The binder, a nanobody, covered a largely helical surface of a transcriptional regulator from an unclassified Caulobacter, where aromatic and aliphatic side chains lay among charged ones. All structures and binding outcomes below were predicted by computer, and none was measured.

Target (possibly a single domain): MPRRDDPGFDDDIVRFVVSDLRTVWALELLLLMKGAPDRVWTDVALTAELRANLGMVGEILKRLQTLGLAVCDGEGWAYRAANAELDALCARTEGAYRQKPFAMISLIGRGHDALRDLADAFRLKGKEP

Starting nanobody: QVQLQESGGGLVQAGGSLRLSCAASGHTSGTYVVGWFRQAPGKEREFVGAIIVLLGIASYADSVKDRFTISRDNAKNTVYLEMNNLKPEDTAVYYCAALELEDVDGPRVPGYTYWGQGTQVTVSS

Computed backbone of the complex, before any changes:
Amino acid sequence: MPRRDDPGFDDDIVRFVVSDLRTVWALELLLLMKGAPDRVWTDVALTAELRANLGMVGEILKRLQTLGLAVCDGEGWAYRAANAELDALCARTEGAYRQKPFAMISLIGRGHDALRDLADAFRLKGKEP
Amino acid sequence: QVQLQESGGGLVQAGGSLRLSCAASGHTSGTYVVGWFRQAPGKEREFVGAIIVLLGIASYADSVKDRFTISRDNAKNTVYLEMNNLKPEDTAVYYCAALELEDVDGPRVPGYTYWGQGTQVTVSS
């Protein structure tokens, strides 16, 4: 899906966040788990941490597992990249998100309505199309 | 439904420091971003910085990037603005604002934006 206001992220990062992760909450859950790589999470604990609902967290976890980014071993869920290339993609995506978080949100979101509201409320300089 | 209250403003000498707080009451689980803004007399309100609450990821306007730090204490539903090496041009009313986003299960929809009442920061030469 082409983005009119592409902030210059690499093409593979754009495809990853737009087509594979698809939502801000999926990106947030991925990075929460990646940030604690030795921790095993129950879905209840992740739901509490995100202040979300269990159904949504469950759907995101299944998506991450299908993508080769999370594993479940009966005790819970953990970040595990299927290969080094995917792990590197997650690291680069995390870096891009930390550098330009609102540009990433705009890229993932419905675009102009949510971005316009965020830009108007926060008046984010340097985000001109 | 969410109310925000800034505190910690006051008078400080140039080169000094202040820490502002933005406390949320009636908080819902949908709050995604808290931002800091300021408005000097006769000027437009300008963005200072913002924090993504879950991961603690902060972004700053260039004019304050090396002097200001935003942090949060999620247990207290409070976001902080630590201002160091203050300059007279930092004099303004400082506001916090919270943006809520809707659930990710459906279409991404606009959330609600809530604003605090502001706290005065005055930096004397």

Numbering runs sequentially along each chain and follows no antibody scheme. Mutations were always in the binder, and each trial was compared with the working design, the best one up to that point.

## Trial 1: H27Y/L55W

Binder His27 in CDR1 had no stable target contact, while Leu55 in CDR2 lay against target Glu28 and Leu31. H27Y/L55W was predicted to render the binder far less potent at binding the target. No reliable binding pose emerged. Tryptophan may have been too bulky for the leucine's site, although either mutation could have been responsible.

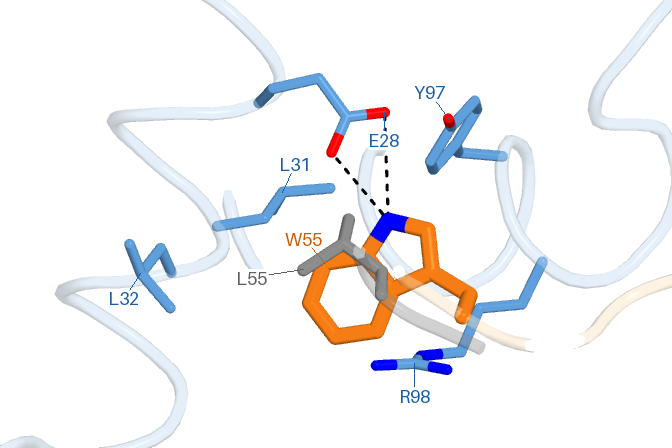
L55W near target Glu28, Leu31 and Tyr97, with the old side chain gray, the new one orange and target residues blue. In every panel, a dashed line is a polar contact in that particular model; the discussion ignores those that don't recur across predictions.

## Trial 2: S59R/R108M

Binder Ser59 in CDR2 touched target Phe102, and Arg108 in CDR3 hydrogen-bonded to the backbone of target Arg22. Binding was modelled for S59R/R108M, which hurt it severely. The variant could not be placed with confidence. Methionine cannot supply arginine's hydrogen bond, which may have contributed.

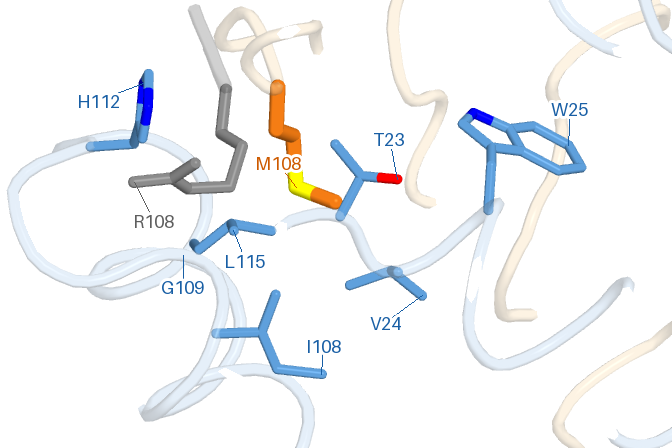
R108M near target Thr23, Trp25 and His112.

## Trial 3: E102N/P107A

In CDR3, the backbone of binder Glu102 hydrogen-bonded to target Trp25, while Pro107 had no lasting contact. In the E102N/P107A variant, predicted binding was about as strong as in the working design. Neither new residue held a contact, the pose shifted, and binder Val104 left target Met56. The contacts did not explain why these losses were tolerated, and the mutations were not kept.

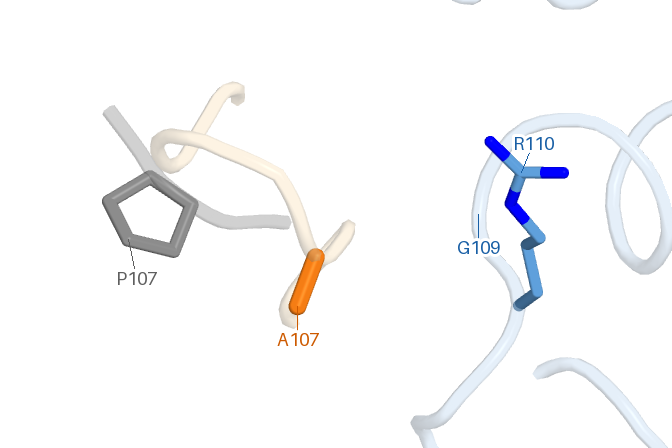
P107A near target Gly109 and Arg110.

## Trial 4: I57H/S59T

In CDR2, binder Ile57 rested on target Tyr97, Arg98 and Pro101, and Ser59 on target Phe102. I57H/S59T rendered the binder much less potent in the model. His57 touched target Glu94 and hydrogen-bonded to Arg98, while Thr59 met target Pro101 and hydrogen-bonded to the Gln99 backbone. The pose moved, and the new polar bonds apparently did not repay the lost aromatic packing.

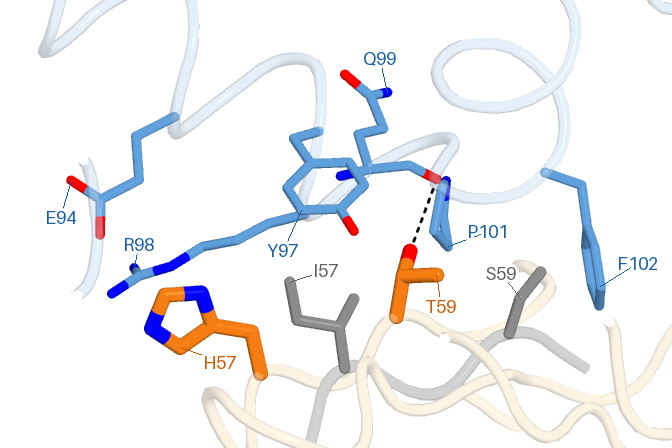
I57H/S59T near target Glu94, Tyr97, Arg98, Gln99 and Phe102.

## Trial 5: L55E/L99Y

Binder Leu55 contacted target Glu28 and Leu31, and Leu99 in CDR3 contacted target Leu118 and Phe122. Binding was computed for L55E/L99Y, which greatly hurt it. No dependable pose was found. A carboxylate beside target Glu28 would plausibly be repelled, though the tyrosine may also have fitted poorly.

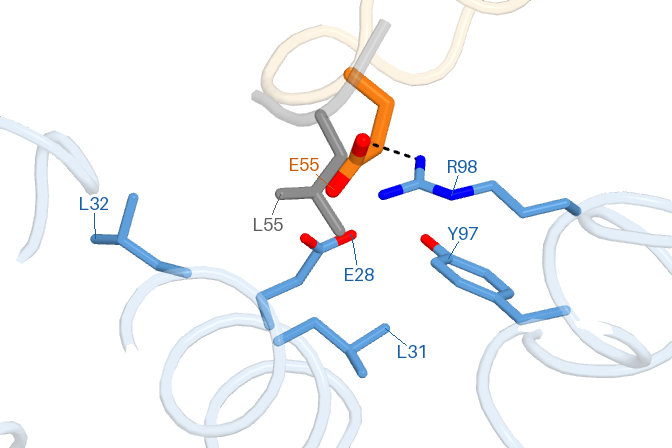
L55E near target Glu28, Leu31 and Arg98.

## Trial 6: Y32L/V104E

Binder Tyr32 in CDR1 lay against target Val24, Glu28 and Ile105 and hydrogen-bonded to Tyr97. Val104 in CDR3 touched target Met56. In the Y32L/V104E variant, predicted binding was far stronger, and it became the working design.

Leu32 gave up the hydrogen bond but kept the packing and added target Trp25. Glu104 lay against target Thr23 and Trp25. Elsewhere, binder Leu101 gained target Leu115, while binder Ile52 lost Tyr97. The smaller leucine may have let the loops settle around Trp25, but neither mutation was tested alone.

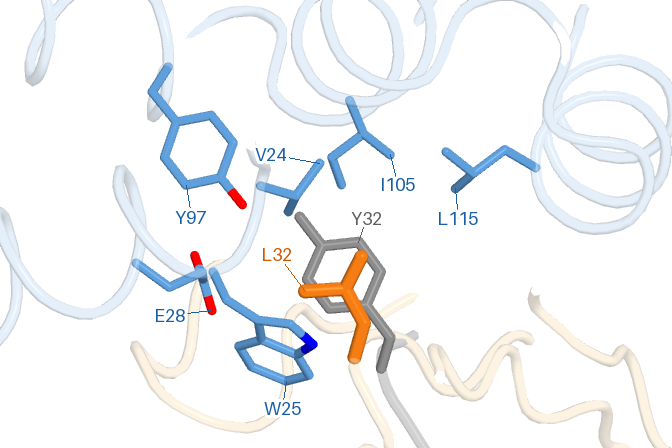
Y32L near target Val24, Trp25, Glu28, Tyr97 and Ile105.

## Trial 7: V33R/D103S

Binder Val33 in CDR1 sat against target Phe102 and Phe122, and Asp103 in CDR3 against target Asn53 and Met56. V33R/D103S was predicted to make the binder far less potent. Arg33 only grazed target Pro101, Phe102 and Ile105, and Ser103 only grazed target Trp25. The pose shifted, and binder Phe37 lost target Phe122. A long, charged side chain probably suited this aromatic patch poorly, and serine may have been too short to reach Met56.

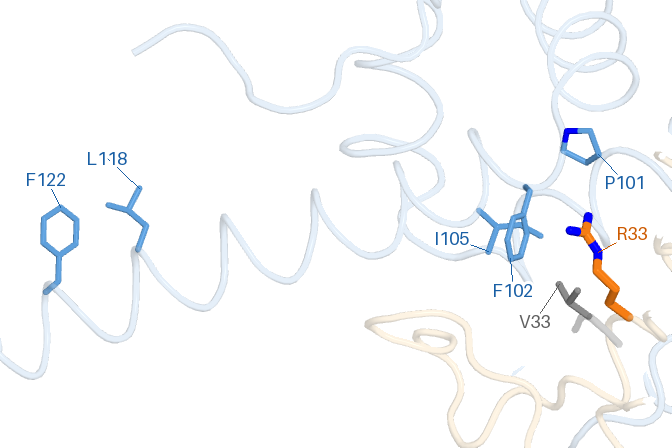
V33R near target Pro101, Phe102, Ile105 and Phe122.

## Trial 8: L101Q/P107I

In CDR3, binder Leu101 nestled against target Val24, Trp25 and Leu115, while Pro107 had no steady partner. Binding was modelled for L101Q/P107I, which hurt it badly. Gln101 retained only target Trp25, adding a hydrogen bond to it, and Ile107 found no stable contact. In the altered pose, binder Leu32 lost target Glu28 and Ile105. A polar amide seemed a poor substitute for leucine in this nonpolar cluster.

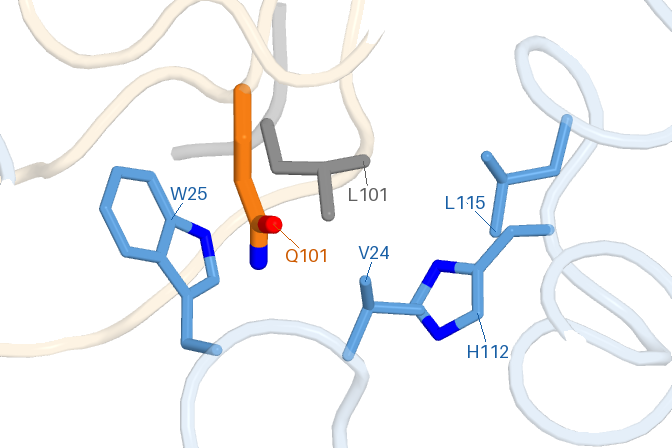
L101Q near target Val24, Trp25 and Leu115.

## Trial 9: L54F/L99M

Binder Leu54 in CDR2 contacted target Glu28, Leu32, Glu49 and Leu50, and binder Leu99 now contacted target Leu115 and Leu118. In the L54F/L99M variant, predicted binding was weaker than in the working design. Phe54 kept the same partners, whereas Met99 moved to target Phe122. The pose changed, and although new contacts formed elsewhere, binder Leu32 lost target Val24 and Trp25. Keeping nonpolar character was apparently not enough when shape changed.

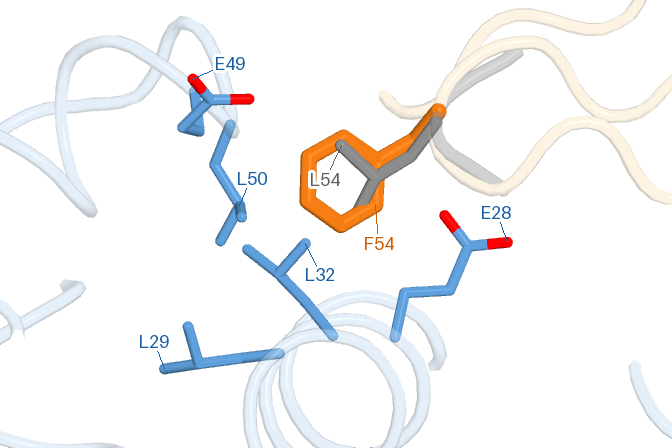
L54F near target Glu28, Leu32, Glu49 and Leu50.

## Trial 10: L101A/G111D

Binder Leu101 touched target Val24, Trp25 and Leu115, while Gly111, also in CDR3, brushed target His112 and Ala114. L101A/G111D rendered the binder far less potent in the prediction. Ala101 reached only target Trp25, and Asp111 held no contact. The binder shifted, and its Val33 and Phe37 both lost target Phe122. Like glutamine, alanine probably could not replace leucine's nonpolar bulk, though losing a flexible glycine may also have mattered.

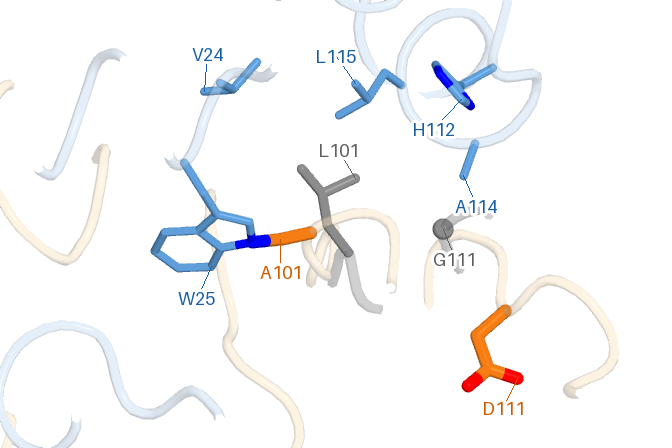
L101A/G111D near target Val24, Trp25, His112, Ala114 and Leu115.

## Trial 11: L99S/E104K

Binder Leu99 lay against target Leu115 and Leu118, and Glu104 against target Thr23 and Trp25. Binding was computed for L99S/E104K, which hurt it substantially. Neither new residue kept a stable contact, and the pose moved, separating binder Leu32 from target Glu28 and Ile105. The loss of a nonpolar side chain, the charge reversal or both may have unsettled CDR3.

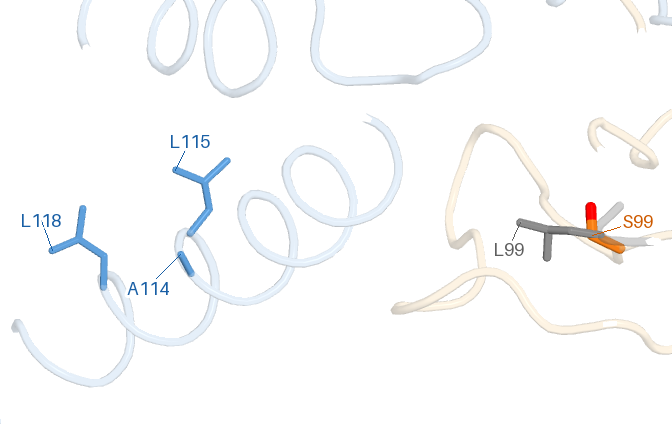
L99S near target Ala114, Leu115 and Leu118.

## Trial 12: I52F/D103M

Binder Ile52 in CDR2 touched target Pro101 and Phe102, and Asp103 touched target Asn53 and Met56. In the I52F/D103M variant, predicted binding was stronger, and both mutations joined the working design.

Phe52 kept the old partners and added target Tyr97 and Ile105. Met103 lay against target Trp25, Ala52 and Met56, with a backbone hydrogen bond to Asn53. Binder Asp105 also gained a hydrogen bond to target Thr23 and contact with Ile60. Both larger side chains seemed to cover nonpolar surface more fully, but their separate contributions were unresolved.

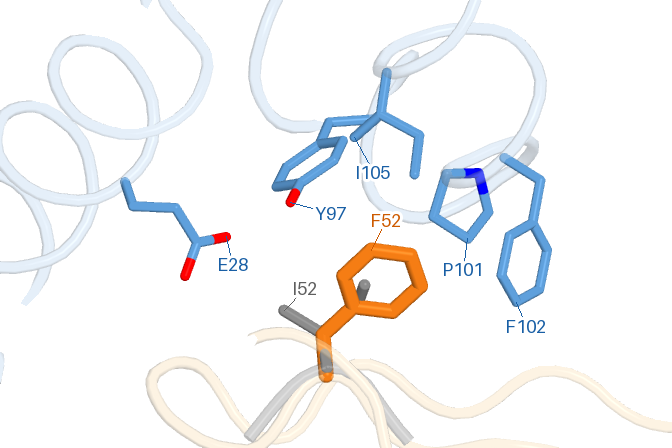
I52F near target Tyr97, Pro101, Phe102 and Ile105.

## Trial 13: L55M/E104Y

Binder Leu55 now contacted target Glu28, Leu31, Leu32 and Tyr97, whereas Glu104 only skimmed target Trp25 and Met56. L55M/E104Y was predicted to render the binder less potent. Met55 retained only target Leu31, and Tyr104 remained as peripheral as the glutamate. The reduced packing suggested that branched leucine fitted this site better than unbranched methionine.

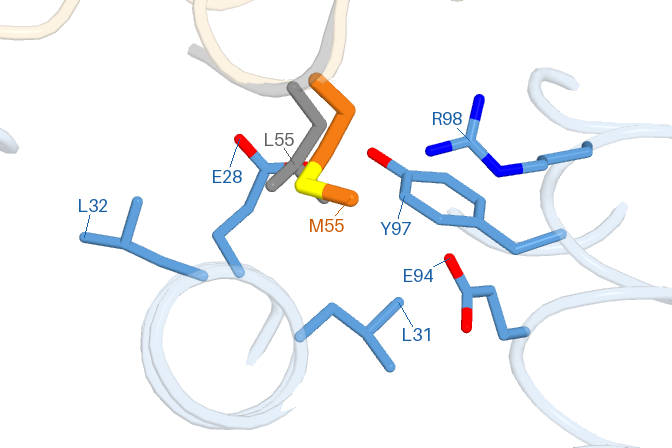
L55M near target Glu28, Leu31, Leu32 and Tyr97.

## Trial 14: S29Q/F52I

Binder Ser29 in CDR1 hydrogen-bonded to the backbone of target Arg51, and Phe52 spanned target Tyr97, Pro101, Phe102 and Ile105. Binding was modelled for S29Q/F52I, which hurt it. Gln29 touched target Arg51 without the hydrogen bond, and Ile52 reached only target Tyr97 and Pro101. Binder Asp105 also came near the like-charged target Glu59. The result was consistent with a benefit from the aromatic ring, although S29Q confounded the reversion.

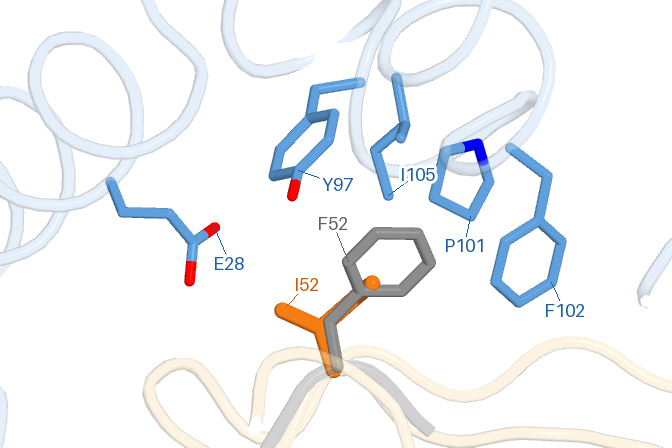
F52I near target Tyr97, Pro101, Phe102 and Ile105.

## Trial 15: I57L/L99P

Binder Ile57 rested on target Tyr97, Arg98 and Pro101, while Leu99 by now made only slight contact with target Ile105. In the I57L/L99P variant, predicted binding was far weaker than in the working design. No credible pose was obtained. Proline may have distorted the base of CDR3, though an effect of I57L could not be excluded.

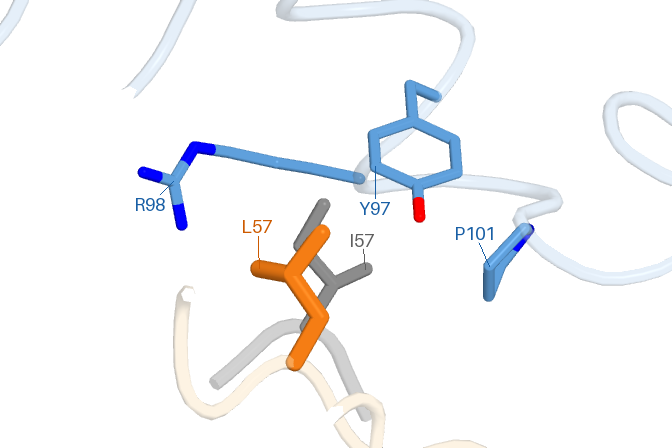
I57L near target Tyr97, Arg98 and Pro101.

## Trial 16: L32I/Y112F

Binder Leu32 contacted target Val24, Trp25, Glu28 and Ile105, while Tyr112 in CDR3 had no persistent contact. L32I/Y112F rendered the binder less potent in the model. Ile32 kept only target Trp25, and Phe112 remained unengaged. Binder Leu55 lost target Glu28, and binder Asp105 again approached target Glu59. Isoleucine branches closer to the backbone than leucine and probably filled this site less well.

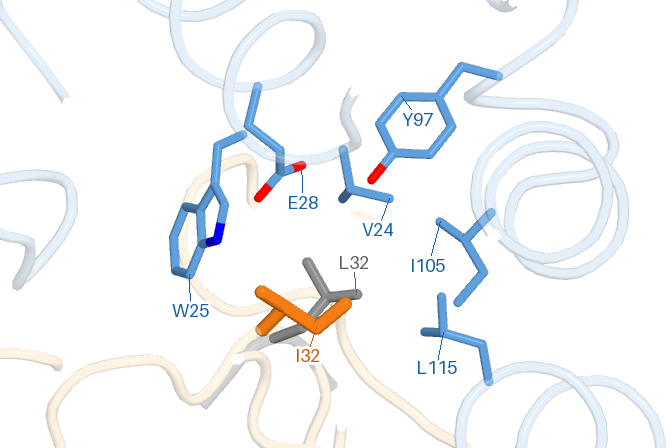
L32I near target Val24, Trp25, Glu28 and Ile105.

## Trial 17: M103L/P110K

Binder Met103 lay against target Trp25, Ala52 and Met56 with a backbone hydrogen bond to Asn53, while Pro110 in CDR3 had no steady contact. Binding was computed for M103L/P110K, which neither clearly helped nor hurt it. Leu103 reproduced the methionine's contacts, and Lys110 gained none, suggesting that either nonpolar residue could serve at position 103. The working design was retained.

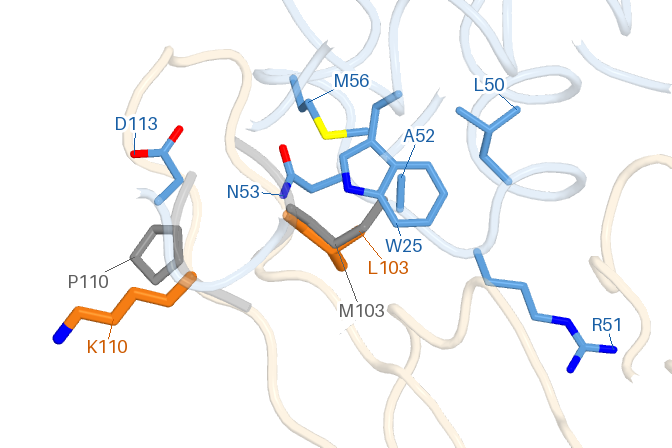
M103L/P110K near target Trp25, Ala52, Asn53, Met56 and Asp113.

## The final design and the target's preferences

The best design overall came from trial 12 and carried Y32L/I52F/D103M/V104E. Its interface was modelled with confidence, and its predicted binding was far stronger than that of the starting nanobody.

Final sequence: QVQLQESGGGLVQAGGSLRLSCAASGHTSGTLVVGWFRQAPGKEREFVGAIFVLLGIASYADSVKDRFTISRDNAKNTVYLEMNNLKPEDTAVYYCAALELEMEDGPRVPGYTYWGQGTQVTVSS

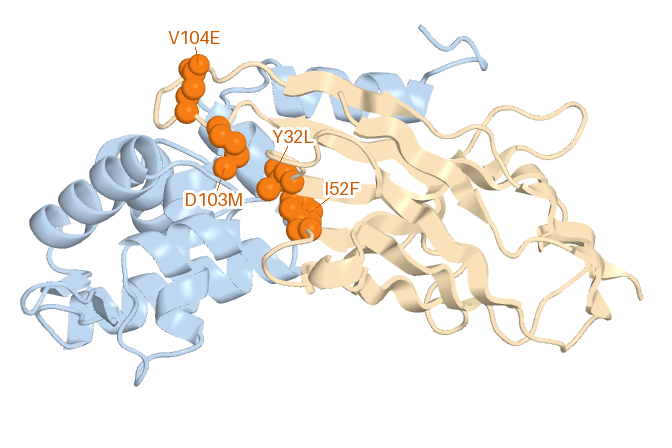
The final complex, with the target pale blue, the binder pale orange and side chains that differ from the start shown as orange spheres.

Because mutations were always paired, preferences at single positions remained inferences. The predictions favored nonpolar side chains of well-matched shape. Around target Val24 and Trp25, these were leucines at binder positions 32 and 101, with methionine or leucine at 103 bridging to target Met56. The target patch of Tyr97, Pro101, Phe102 and Ile105 suited binder Phe52, flanked by Val33 and Ile57. Binder Leu54 and Leu55 covered target Glu28 and the neighboring leucines.

Polar contacts bordered this core. Binder Thr28, Ser29, Asn74 and Asn77 hydrogen-bonded to target Arg51, and binder Asp105 formed a hydrogen bond with target Thr23 and a salt bridge with Arg63. Of these binder positions, only 29 was varied.

The predictions disfavored variants that put polar or charged residues at binder positions 33, 55, 57 or 101, shortened Leu101, or replaced Ser59 or Leu99. Even conservative swaps at 32, 54, 55 and 57 accompanied weaker predicted binding, so the target appeared to want a close fit as much as hydrophobicity.